Target, OmpA-like domain-containing protein from Variovorax: MKYIFRPLLVAAVLASSSAMACKPVVVTRLTFAEGSADLEPAQIAKLANFVDRANSTFTKYLEVSIDGGATVKTPGRTPDEAARLAEQRARKVTQAYRQFQPNEIKLETTSNIYEDNRMSREAGNDFVVVQFHPDYEALKLPDCSPVPIPGFKR
Starting binder, a 65-residue minibinder: MIFKAEAENGKTFYLDDNGNIVEGADMRIIFSSDDGKLIILAYDKDSDKFLELEVDEEFKKAFHQ

Computed backbone of the complex, before any changes:
Amino acid sequence: MKYIFRPLLVAAVLASSSAMACKPVVVTRLTFAEGSADLEPAQIAKLANFVDRANSTFTKYLEVSIDGGATVKTPGRTPDEAARLAEQRARKVTQAYRQFQPNEIKLETTSNIYEDNRMSREAGNDFVVVQFHPDYEALKLPDCSPVPIPGFKR
Amino acid sequence: MIFKAEAENGKTFYLDDNGNIVEGADMRIIFSSDDGKLIILAYDKDSDKFLELEVDEEFKKAFHQ
């Protein structure tokens, strides 16, 4: 008796699912002391834990991107100095990432510089962002719902 | 700009315009679509779970720009 009404309601909900493609991204950021590209122990541990959890979140990734950032300071850090700092930060994180990642996933490393203003500080552009890009076409997430996702634990 | 986002368990997180969690969590999953749907899950170390964040329309507009 109870089962007849429940299956019909579930079917109706599934039939109303959106056809728009949904794209997940798994993200962390790593922070640095002012003017430094040294990856401190807490950030190394954060990266290791992030890689382990990201690898267990989705079954297939298309790409990992590592984007290093640094802020131009007037006075104090020229655009060339900021570019070197951003590149050094991205390289340090890439080196550490490769020690923690057992899987072969396409890796893209970039760096950028930013103006020292309130928006840059609030946006957190003076750090490294690590992003895992799942194979969203293989996941078939038609409505941006995180459930059900294989291996995803809520 | 910094947005306050409350998780389903009442815990507060803070986001920037790009959806980075600037306070409260080390890791997140962002689900988005071209038609403007947006779900953000924050990993909570204390519960060892991903928690859905409540985001308002102002944040969604800023994020999709």

The binder docks edge-on against the target. Its third strand lies beside target residues Lys23 to Val27, and the backbones of binder residues 28, 30 and 32 hydrogen-bond with those of target Val27, Val25 and Lys23. Between these rungs, binder Met27, Ile29 and Phe31 point into a greasy surface. Met27 meets target Val26, Phe50, Arg53 and Ala54; Ile29 meets Val26, Phe58 and Phe152; Phe31 reaches Cys22, Pro24, Phe58, Leu141, Cys144, Pro146 and Ile149.

Around this core the target is rich in positive charge. Binder Asp26 pairs with target Lys46, Asp48 with Arg53, and Glu8 and Glu52 with Arg154. Binder Tyr43 lies on Arg53, while Phe50 covers Phe152. Structures and outcomes alike are computed; no effect described here has been tested at the bench.

Each design below is compared with the working design, the best one so far.

## Design 1: positions 50 and 52

The edits are phenylalanine 50 to serine and glutamate 52 to arginine, both on strand 5. The pair is predicted to be strongly deleterious, and the working design stays as it is. Before the edits, Phe50 rests on target Phe152 and Glu52 forms a salt bridge with target Arg154. Afterwards the model finds no placement it trusts, so new contacts cannot be read. A likely reason is that a small polar residue gives up the aromatic contact while arginine sets positive charge against positive charge. The two effects cannot be separated here.

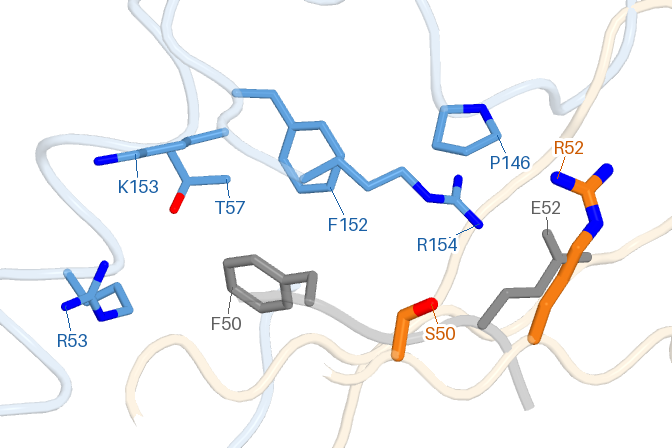
Phe50 to serine and Glu52 to arginine, laid onto the earlier pose, with target Arg53, Thr57, Pro146, Phe152, Lys153 and Arg154; old side chains are gray, new ones orange and target residues blue. The close-ups each come from a single predicted structure, whose polar contacts are dashed; some don't hold up in repeat predictions, and the text doesn't count them.

## Design 2: position 31

The edit is phenylalanine 31 to tyrosine, in the middle of strand 3. It ranks worse and is not kept. Tyr31 still touches target Cys22, Pro24 and Pro146, and its side chain gains a hydrogen bond to the backbone of Val147. It loses Phe58, Leu141, Cys144 and Ile149, however. Elsewhere, binder Asp16 gains a salt bridge with target Arg29 and Phe50 reaches Ile149, while Glu8 lets go of Arg154 and Ile29 of Phe152. The added hydroxyl probably sits poorly in so oily a pocket, and one new hydrogen bond does not make up for it.

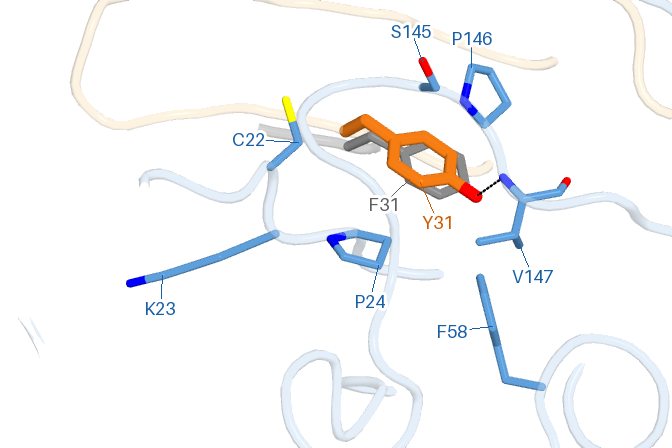
Phe31 to tyrosine, with target Cys22, Lys23, Pro24, Phe58, Ser145, Pro146 and Val147.

## Design 3: position 52

The edit is glutamate 52 to tyrosine. Predicted affinity falls, and glutamate stays. The salt bridge with target Arg154 disappears, and the new ring only grazes Phe152. Binder Met27 also loses Ala54, and Ile29 loses Phe152. The simplest inference is that an uncharged ring cannot replace a negative charge facing an arginine.

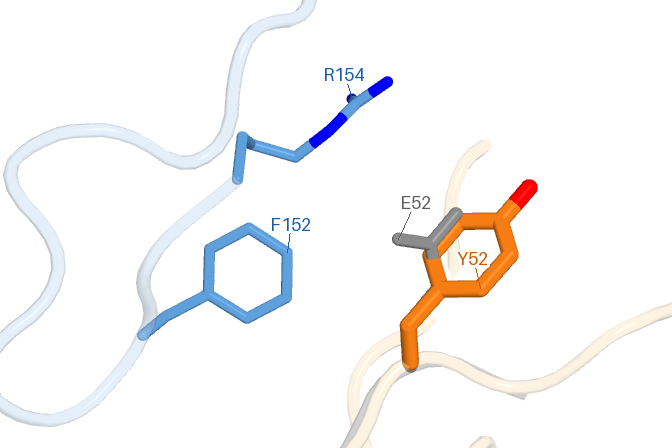
Glu52 to tyrosine, with target Phe152 and Arg154.

## Design 4: position 31

The edit is phenylalanine 31 to proline. A large predicted loss follows, and the working design is unchanged. Phe31 has the widest set of hydrophobic contacts in the starting interface; with proline there, the model no longer commits to a binding pose. Proline is smaller and lacks the aromatic ring, which probably leaves much of the pocket unfilled. It is also a poor fit for a strand in general.

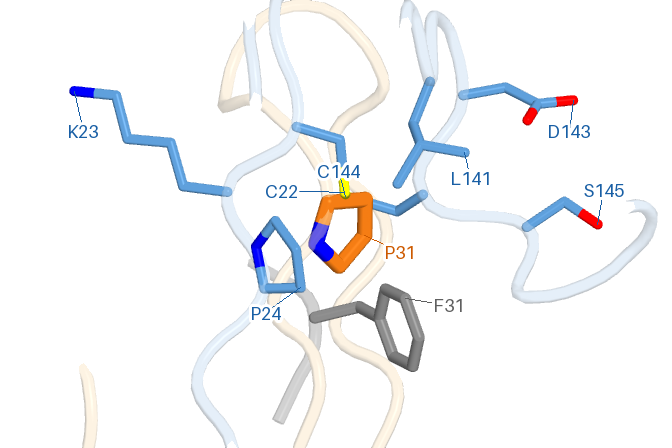
Phe31 to proline, laid onto the earlier pose, with target Cys22, Lys23, Pro24, Leu141, Asp143, Cys144 and Ser145.

## Design 5: position 22

The edit is valine 22 to arginine, in the loop before strand 3. It is predicted to be neutral, so it is not carried forward. Val22 does little at the start, just brushing target Arg29 and Glu122. Arg22 ends up close to Arg29, a pairing of like charges. The model also drops the salt bridges from binder Glu8 and Glu52 to Arg154, and the contact between Asp35 and Met20. Those losses would suggest a penalty, yet the ranking barely moves, and the contacts do not explain why.

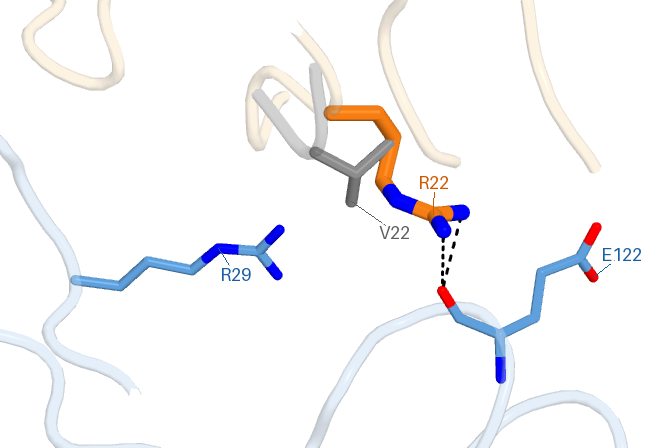
Val22 to arginine, with target Arg29 and Glu122.

## Design 6: position 30

The edit is isoleucine 30 to threonine, on strand 3. It is predicted to be beneficial, and threonine 30 joins the working design. The backbone hydrogen bonds with target Val25 are the same before and after, and neither side chain has a listed contact of its own. The contacts therefore do not account for the gain. What they do show is that this position serves the interface through its backbone, which threonine, a residue at home in strands, leaves intact.

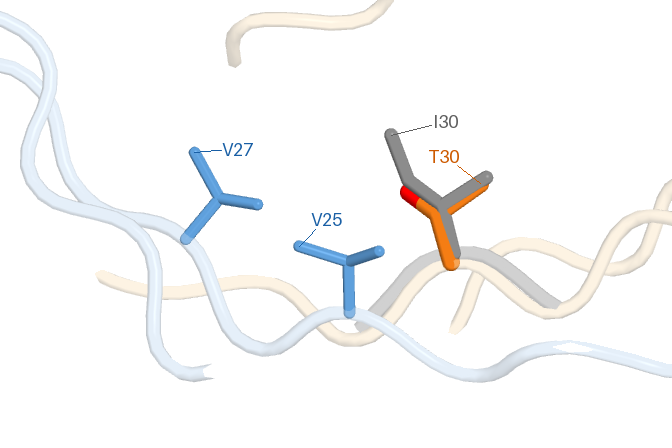
Ile30 to threonine, with target Val25 and Val27.

## Design 7: position 21

The edit is isoleucine 21 to proline, in the loop leading to strand 3. It ranks far worse, and isoleucine remains. Ile21 merely skims target Arg29, and Pro21 holds no lasting contact at all. Nearby, binder Asp16 loses Ala123 and Val22 loses Arg29. Proline restricts the backbone, so the loop may be settling differently in this background, though the contacts alone hardly justify so large a drop.

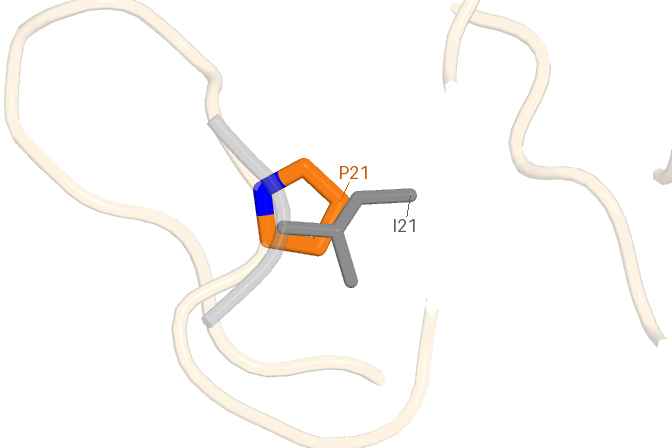
Ile21 to proline, with no target residue close enough to be drawn.

## Design 8: position 29

The edit is isoleucine 29 to threonine, on strand 3. It is predicted to be strongly deleterious and is dropped. In the working design Ile29 lies against target Val26 and Phe58; with threonine the model offers no pose worth trusting. The likely reason is that threonine is smaller and more polar, a weak filler for a hydrophobic patch. The same substitution one residue along, at position 30, has no such contacts to lose.

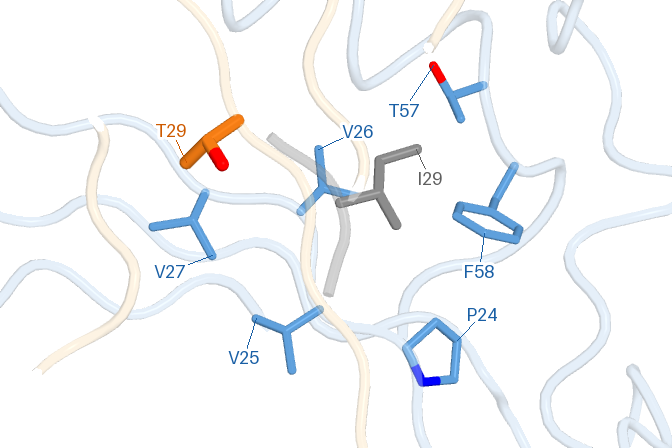
Ile29 to threonine, laid onto the earlier pose, with target Pro24, Val25, Val26, Val27, Thr57 and Phe58.

## Design 9: position 48

The edit is aspartate 48 to glutamine, on strand 5. The outcome is neutral, and aspartate stays. Asp48 makes a salt bridge with target Arg53, whereas Gln48 finds no stable partner. Losing a charge pair would normally be expected to cost something. Here the prediction registers almost nothing, perhaps because this salt bridge contributes little by itself.

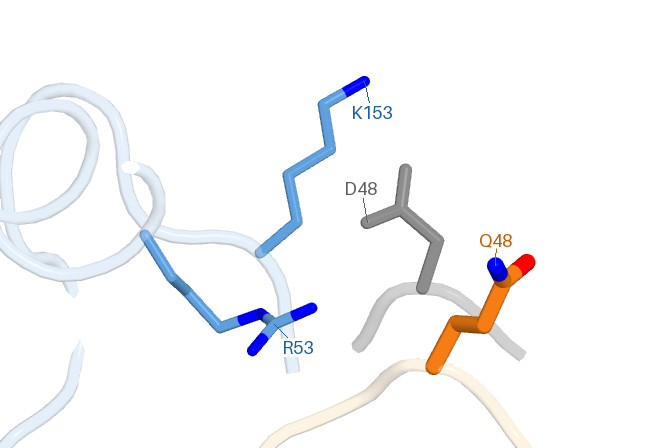
Asp48 to glutamine, with target Arg53 and Lys153.

## Design 10: position 43

The edit is tyrosine 43 to glutamine, on strand 4. Predicted affinity falls sharply, and tyrosine is retained. On paper little changes at the site: both side chains hydrogen-bond to target Arg53 and lie against it. But the whole binder shifts in its pose, and Ile39 loses Cys144. Glutamine has no aromatic ring, and a flat ring stacked on arginine may be what helps hold the binder in place.

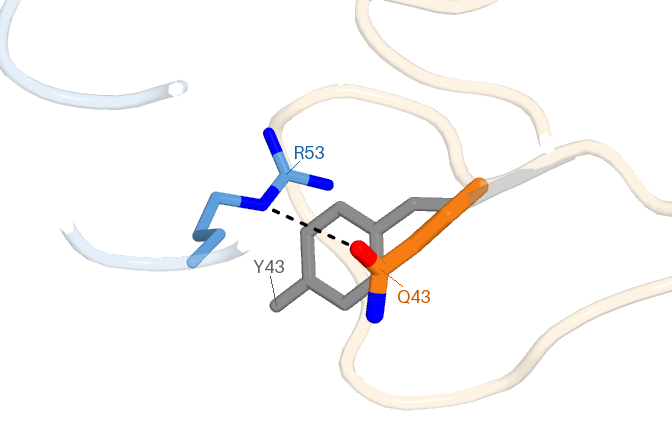
Tyr43 to glutamine, with target Arg53.

## Design 11: positions 37 and 39

The edits are lysine 37 to arginine and isoleucine 39 to valine, both on strand 4. Together they rank far worse, and neither is kept. Lys37 and Ile39 each rest on target Cys144 beforehand; afterwards no reliable pose emerges. Both swaps are conservative, keeping the positive charge at 37 and the greasy character at 39, so the size of the loss is surprising. Valine is shorter than isoleucine and may reach less well, but the pair does not show which edit matters.

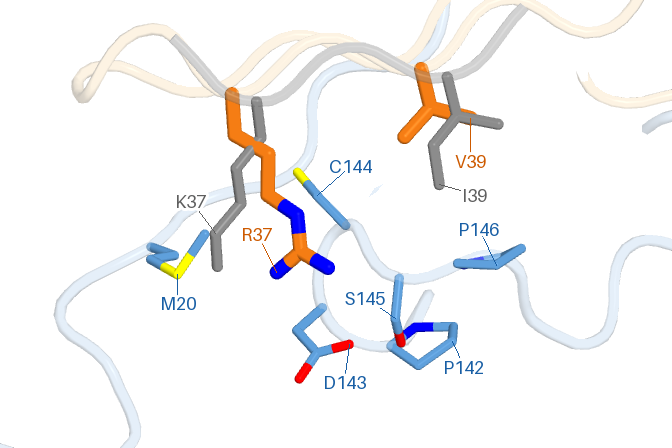
Lys37 to arginine and Ile39 to valine, with target Met20, Pro142, Asp143, Cys144, Ser145 and Pro146.

## Design 12: positions 8 and 16

The edits are glutamate 8 to leucine, in a loop, and aspartate 16 to alanine, on strand 2. The combination is predicted to be neutral, and the working design does not change. Residue 8 only skirts target Arg154 with either side chain. Asp16 rests on Ala123, while Ala16 makes slight contact with Glu122 and Ala123. In partial exchange, binder Ile2 settles on Glu122 and Asn20 hydrogen-bonds to the backbone of Ala123. These gains may offset the loss, and both edited positions look peripheral.

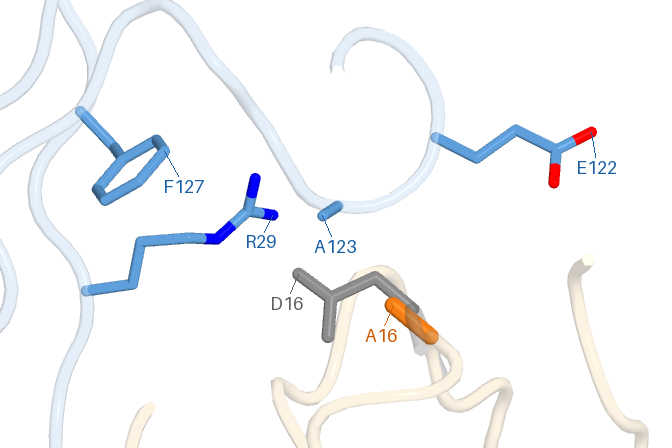
Asp16 to alanine, with target Arg29, Glu122, Ala123 and Phe127.

## Design 13: position 28

The edit is arginine 28 to asparagine, on strand 3. It ranks better, and asparagine 28 joins threonine 30 in the working design. The backbone hydrogen bonds with target Val27 persist, but the side chain's contact with Val27 goes. Binder Ile2 gains Glu122, while Met1, Asn20 and Asp34 lose contacts with Glu122, Arg29 and Met20. By count this is no improvement, so the reason must be tentative: asparagine removes a positive charge from a binder facing many arginines and lysines.

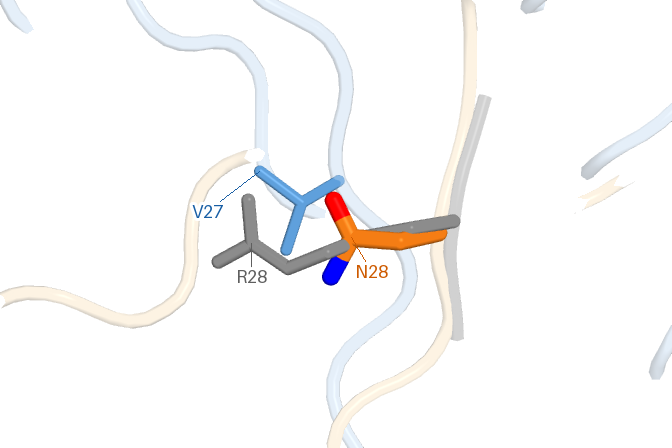
Arg28 to asparagine, with target Val27.

## Design 14: positions 21 and 43

The edits are isoleucine 21 to proline, seen before in another background, and tyrosine 43 to phenylalanine. Together they bring a predicted gain, and both enter the working design. Pro21 now rests on target Val27 and Thr28, where Ile21 only brushed Arg29. Phe43 gives up the hydrogen bond to Arg53 but keeps its ring against it. Binder Asp34 also regains Met20. The ring seems to matter more than the hydroxyl at 43, though this pair alone cannot divide the credit.

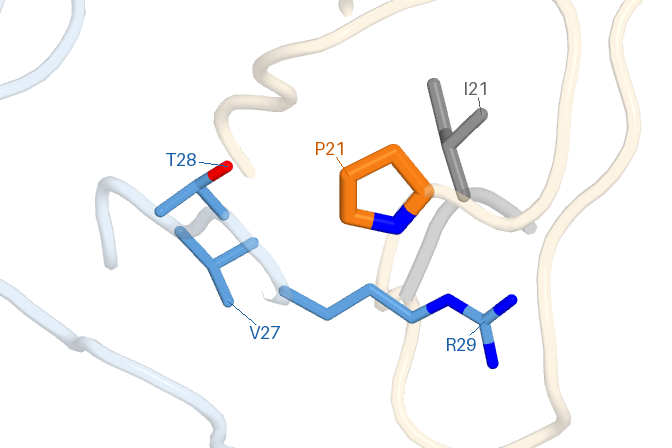
Ile21 to proline, with target Val27, Thr28 and Arg29.

## Design 15: position 32

The edit is serine 32 to isoleucine, on strand 3. It is predicted to be deleterious, and serine stays. The backbone hydrogen bonds with target Lys23 survive, but the larger side chain wins no listed contact, and binder Ile29 loses Phe152. Perhaps the extra hydrophobic bulk simply has nothing to bury against here.

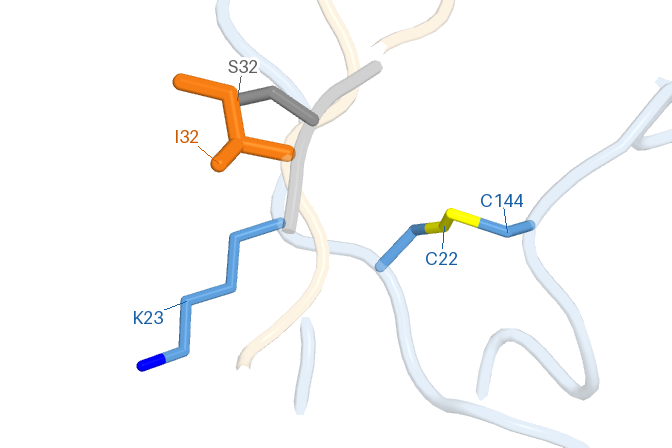
Ser32 to isoleucine, with target Cys22, Lys23 and Cys144.

## Design 16: position 21

The edit is proline 21 back to isoleucine, with phenylalanine 43 left in place. It ranks worse, so proline is kept. The contacts with target Val27 and Thr28 vanish, and Ile21 again only skims Arg29. Binder Ile2, Asn20 and Ile29 lose Ala123, Val129 and Phe152 as well. This isolates position 21: in the present background proline helps, plausibly through the contacts it makes. With tyrosine at 43 and arginine at 28, the same proline was harmful, so its value depends on its surroundings.

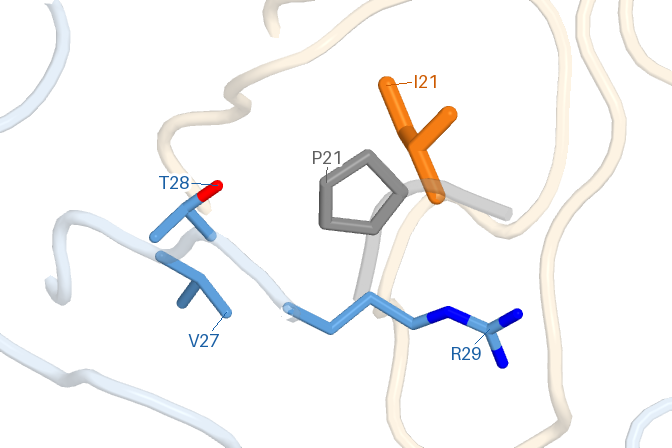
Pro21 to isoleucine, with target Val27, Thr28 and Arg29.

## Design 17: positions 37 and 48

The edits are lysine 37 to isoleucine and aspartate 48 to threonine. A large predicted loss results, and both are rejected. Lys37 leaves Cys144, and Ile37 finds no steady partner. Asp48, which now bridges both Arg53 and Arg154, becomes a threonine that just reaches Arg53. Further off, binder Asp26 loses its salt bridge with Lys46, Ile2 loses Ala123 and Val22 loses Arg29. Losing negative charge beside two arginines is a plausible contributor, but the edits are not separated.

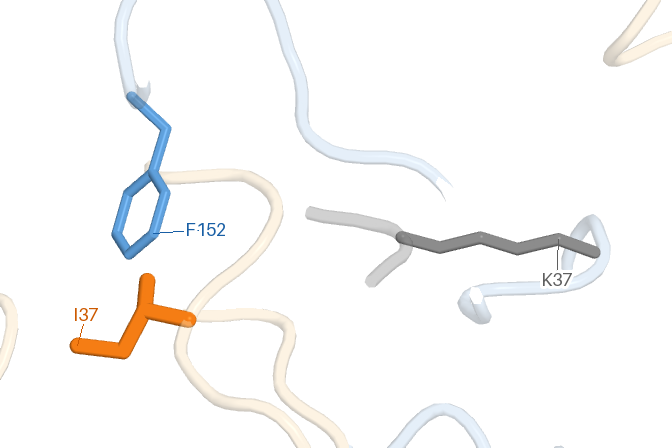
Lys37 to isoleucine, with the old binder laid onto the new pose and target Phe152 drawn.

## Design 18: position 19

The edit is glycine 19 to isoleucine, in the loop after strand 2. Predicted affinity falls, and glycine remains. Either residue makes only faint contact with target Val27, and the one listed loss is between binder Asp34 and Met20. That is too little to explain the result. Glycine allows backbone shapes that isoleucine does not, which may matter in this loop.

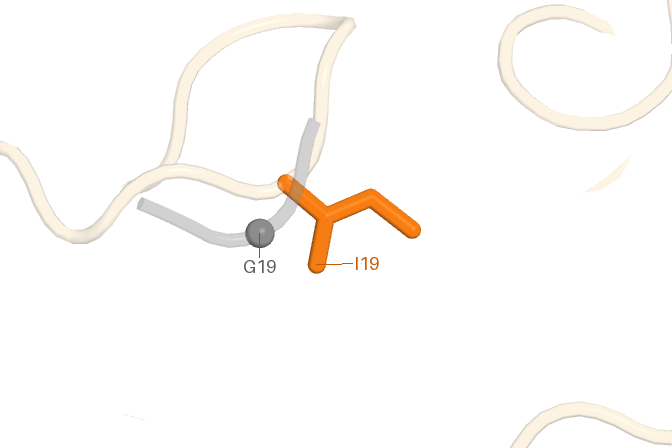
Gly19 to isoleucine, with no target residue close enough to be drawn.

## The final design

The best design overall is the one reached at design 14, carrying proline 21, asparagine 28, threonine 30 and phenylalanine 43. It is predicted to be far better than the start, with a confidently modelled interface.

Final binder: MIFKAEAENGKTFYLDDNGNPVEGADMNITFSSDDGKLIILAFDKDSDKFLELEVDEEFKKAFHQ

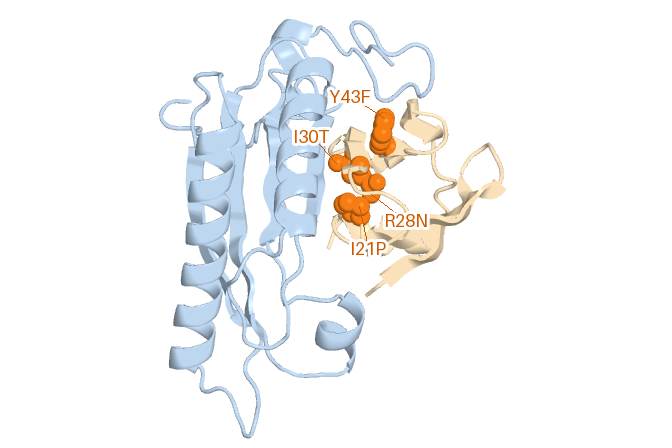
The whole final complex, target pale blue and binder pale orange, with the side chains that differ from the start as orange spheres.

## What this target wants from a binder

The predictions favor a strand laid along target Lys23 to Val27, with alternating duties. Positions 29 and 31 should be hydrophobic and well filled: isoleucine at 29 against Val26, Phe58 and Phe152, and phenylalanine at 31 in the pocket around Cys22, Pro24 and Phe58. Threonine at 29 and proline at 31 are predicted to be very costly, and even a tyrosine hydroxyl at 31 hurts. Met27 fills the neighboring patch, though no edit tests it.

Positions 28, 30 and 32 work mainly through their backbones. Asparagine, threonine and serine are the best choices tried there, and isoleucine is disfavored at both 30 and 32.

At 43, an aromatic ring over Arg53 is favored; glutamine is not, and the hydroxyl appears dispensable, at least beside proline 21. That proline helps in the final background but not in an earlier one, so it should be tested in context.

Around the rim, negative charge suits the arginines and lysines. Glutamate 52 opposite Arg154 is better than tyrosine, and Asp26 pairs with Lys46, though untested. Asp48 is less certain: glutamine is tolerated in an earlier background, while threonine fails alongside a change at 37. Lysine 37 and isoleucine 39 are best left alone, since every combination touching them fares far worse, although none shows which residue is responsible. Glycine 19 is also best kept. Positions 8, 16 and 22 look tolerant, and so offer little leverage.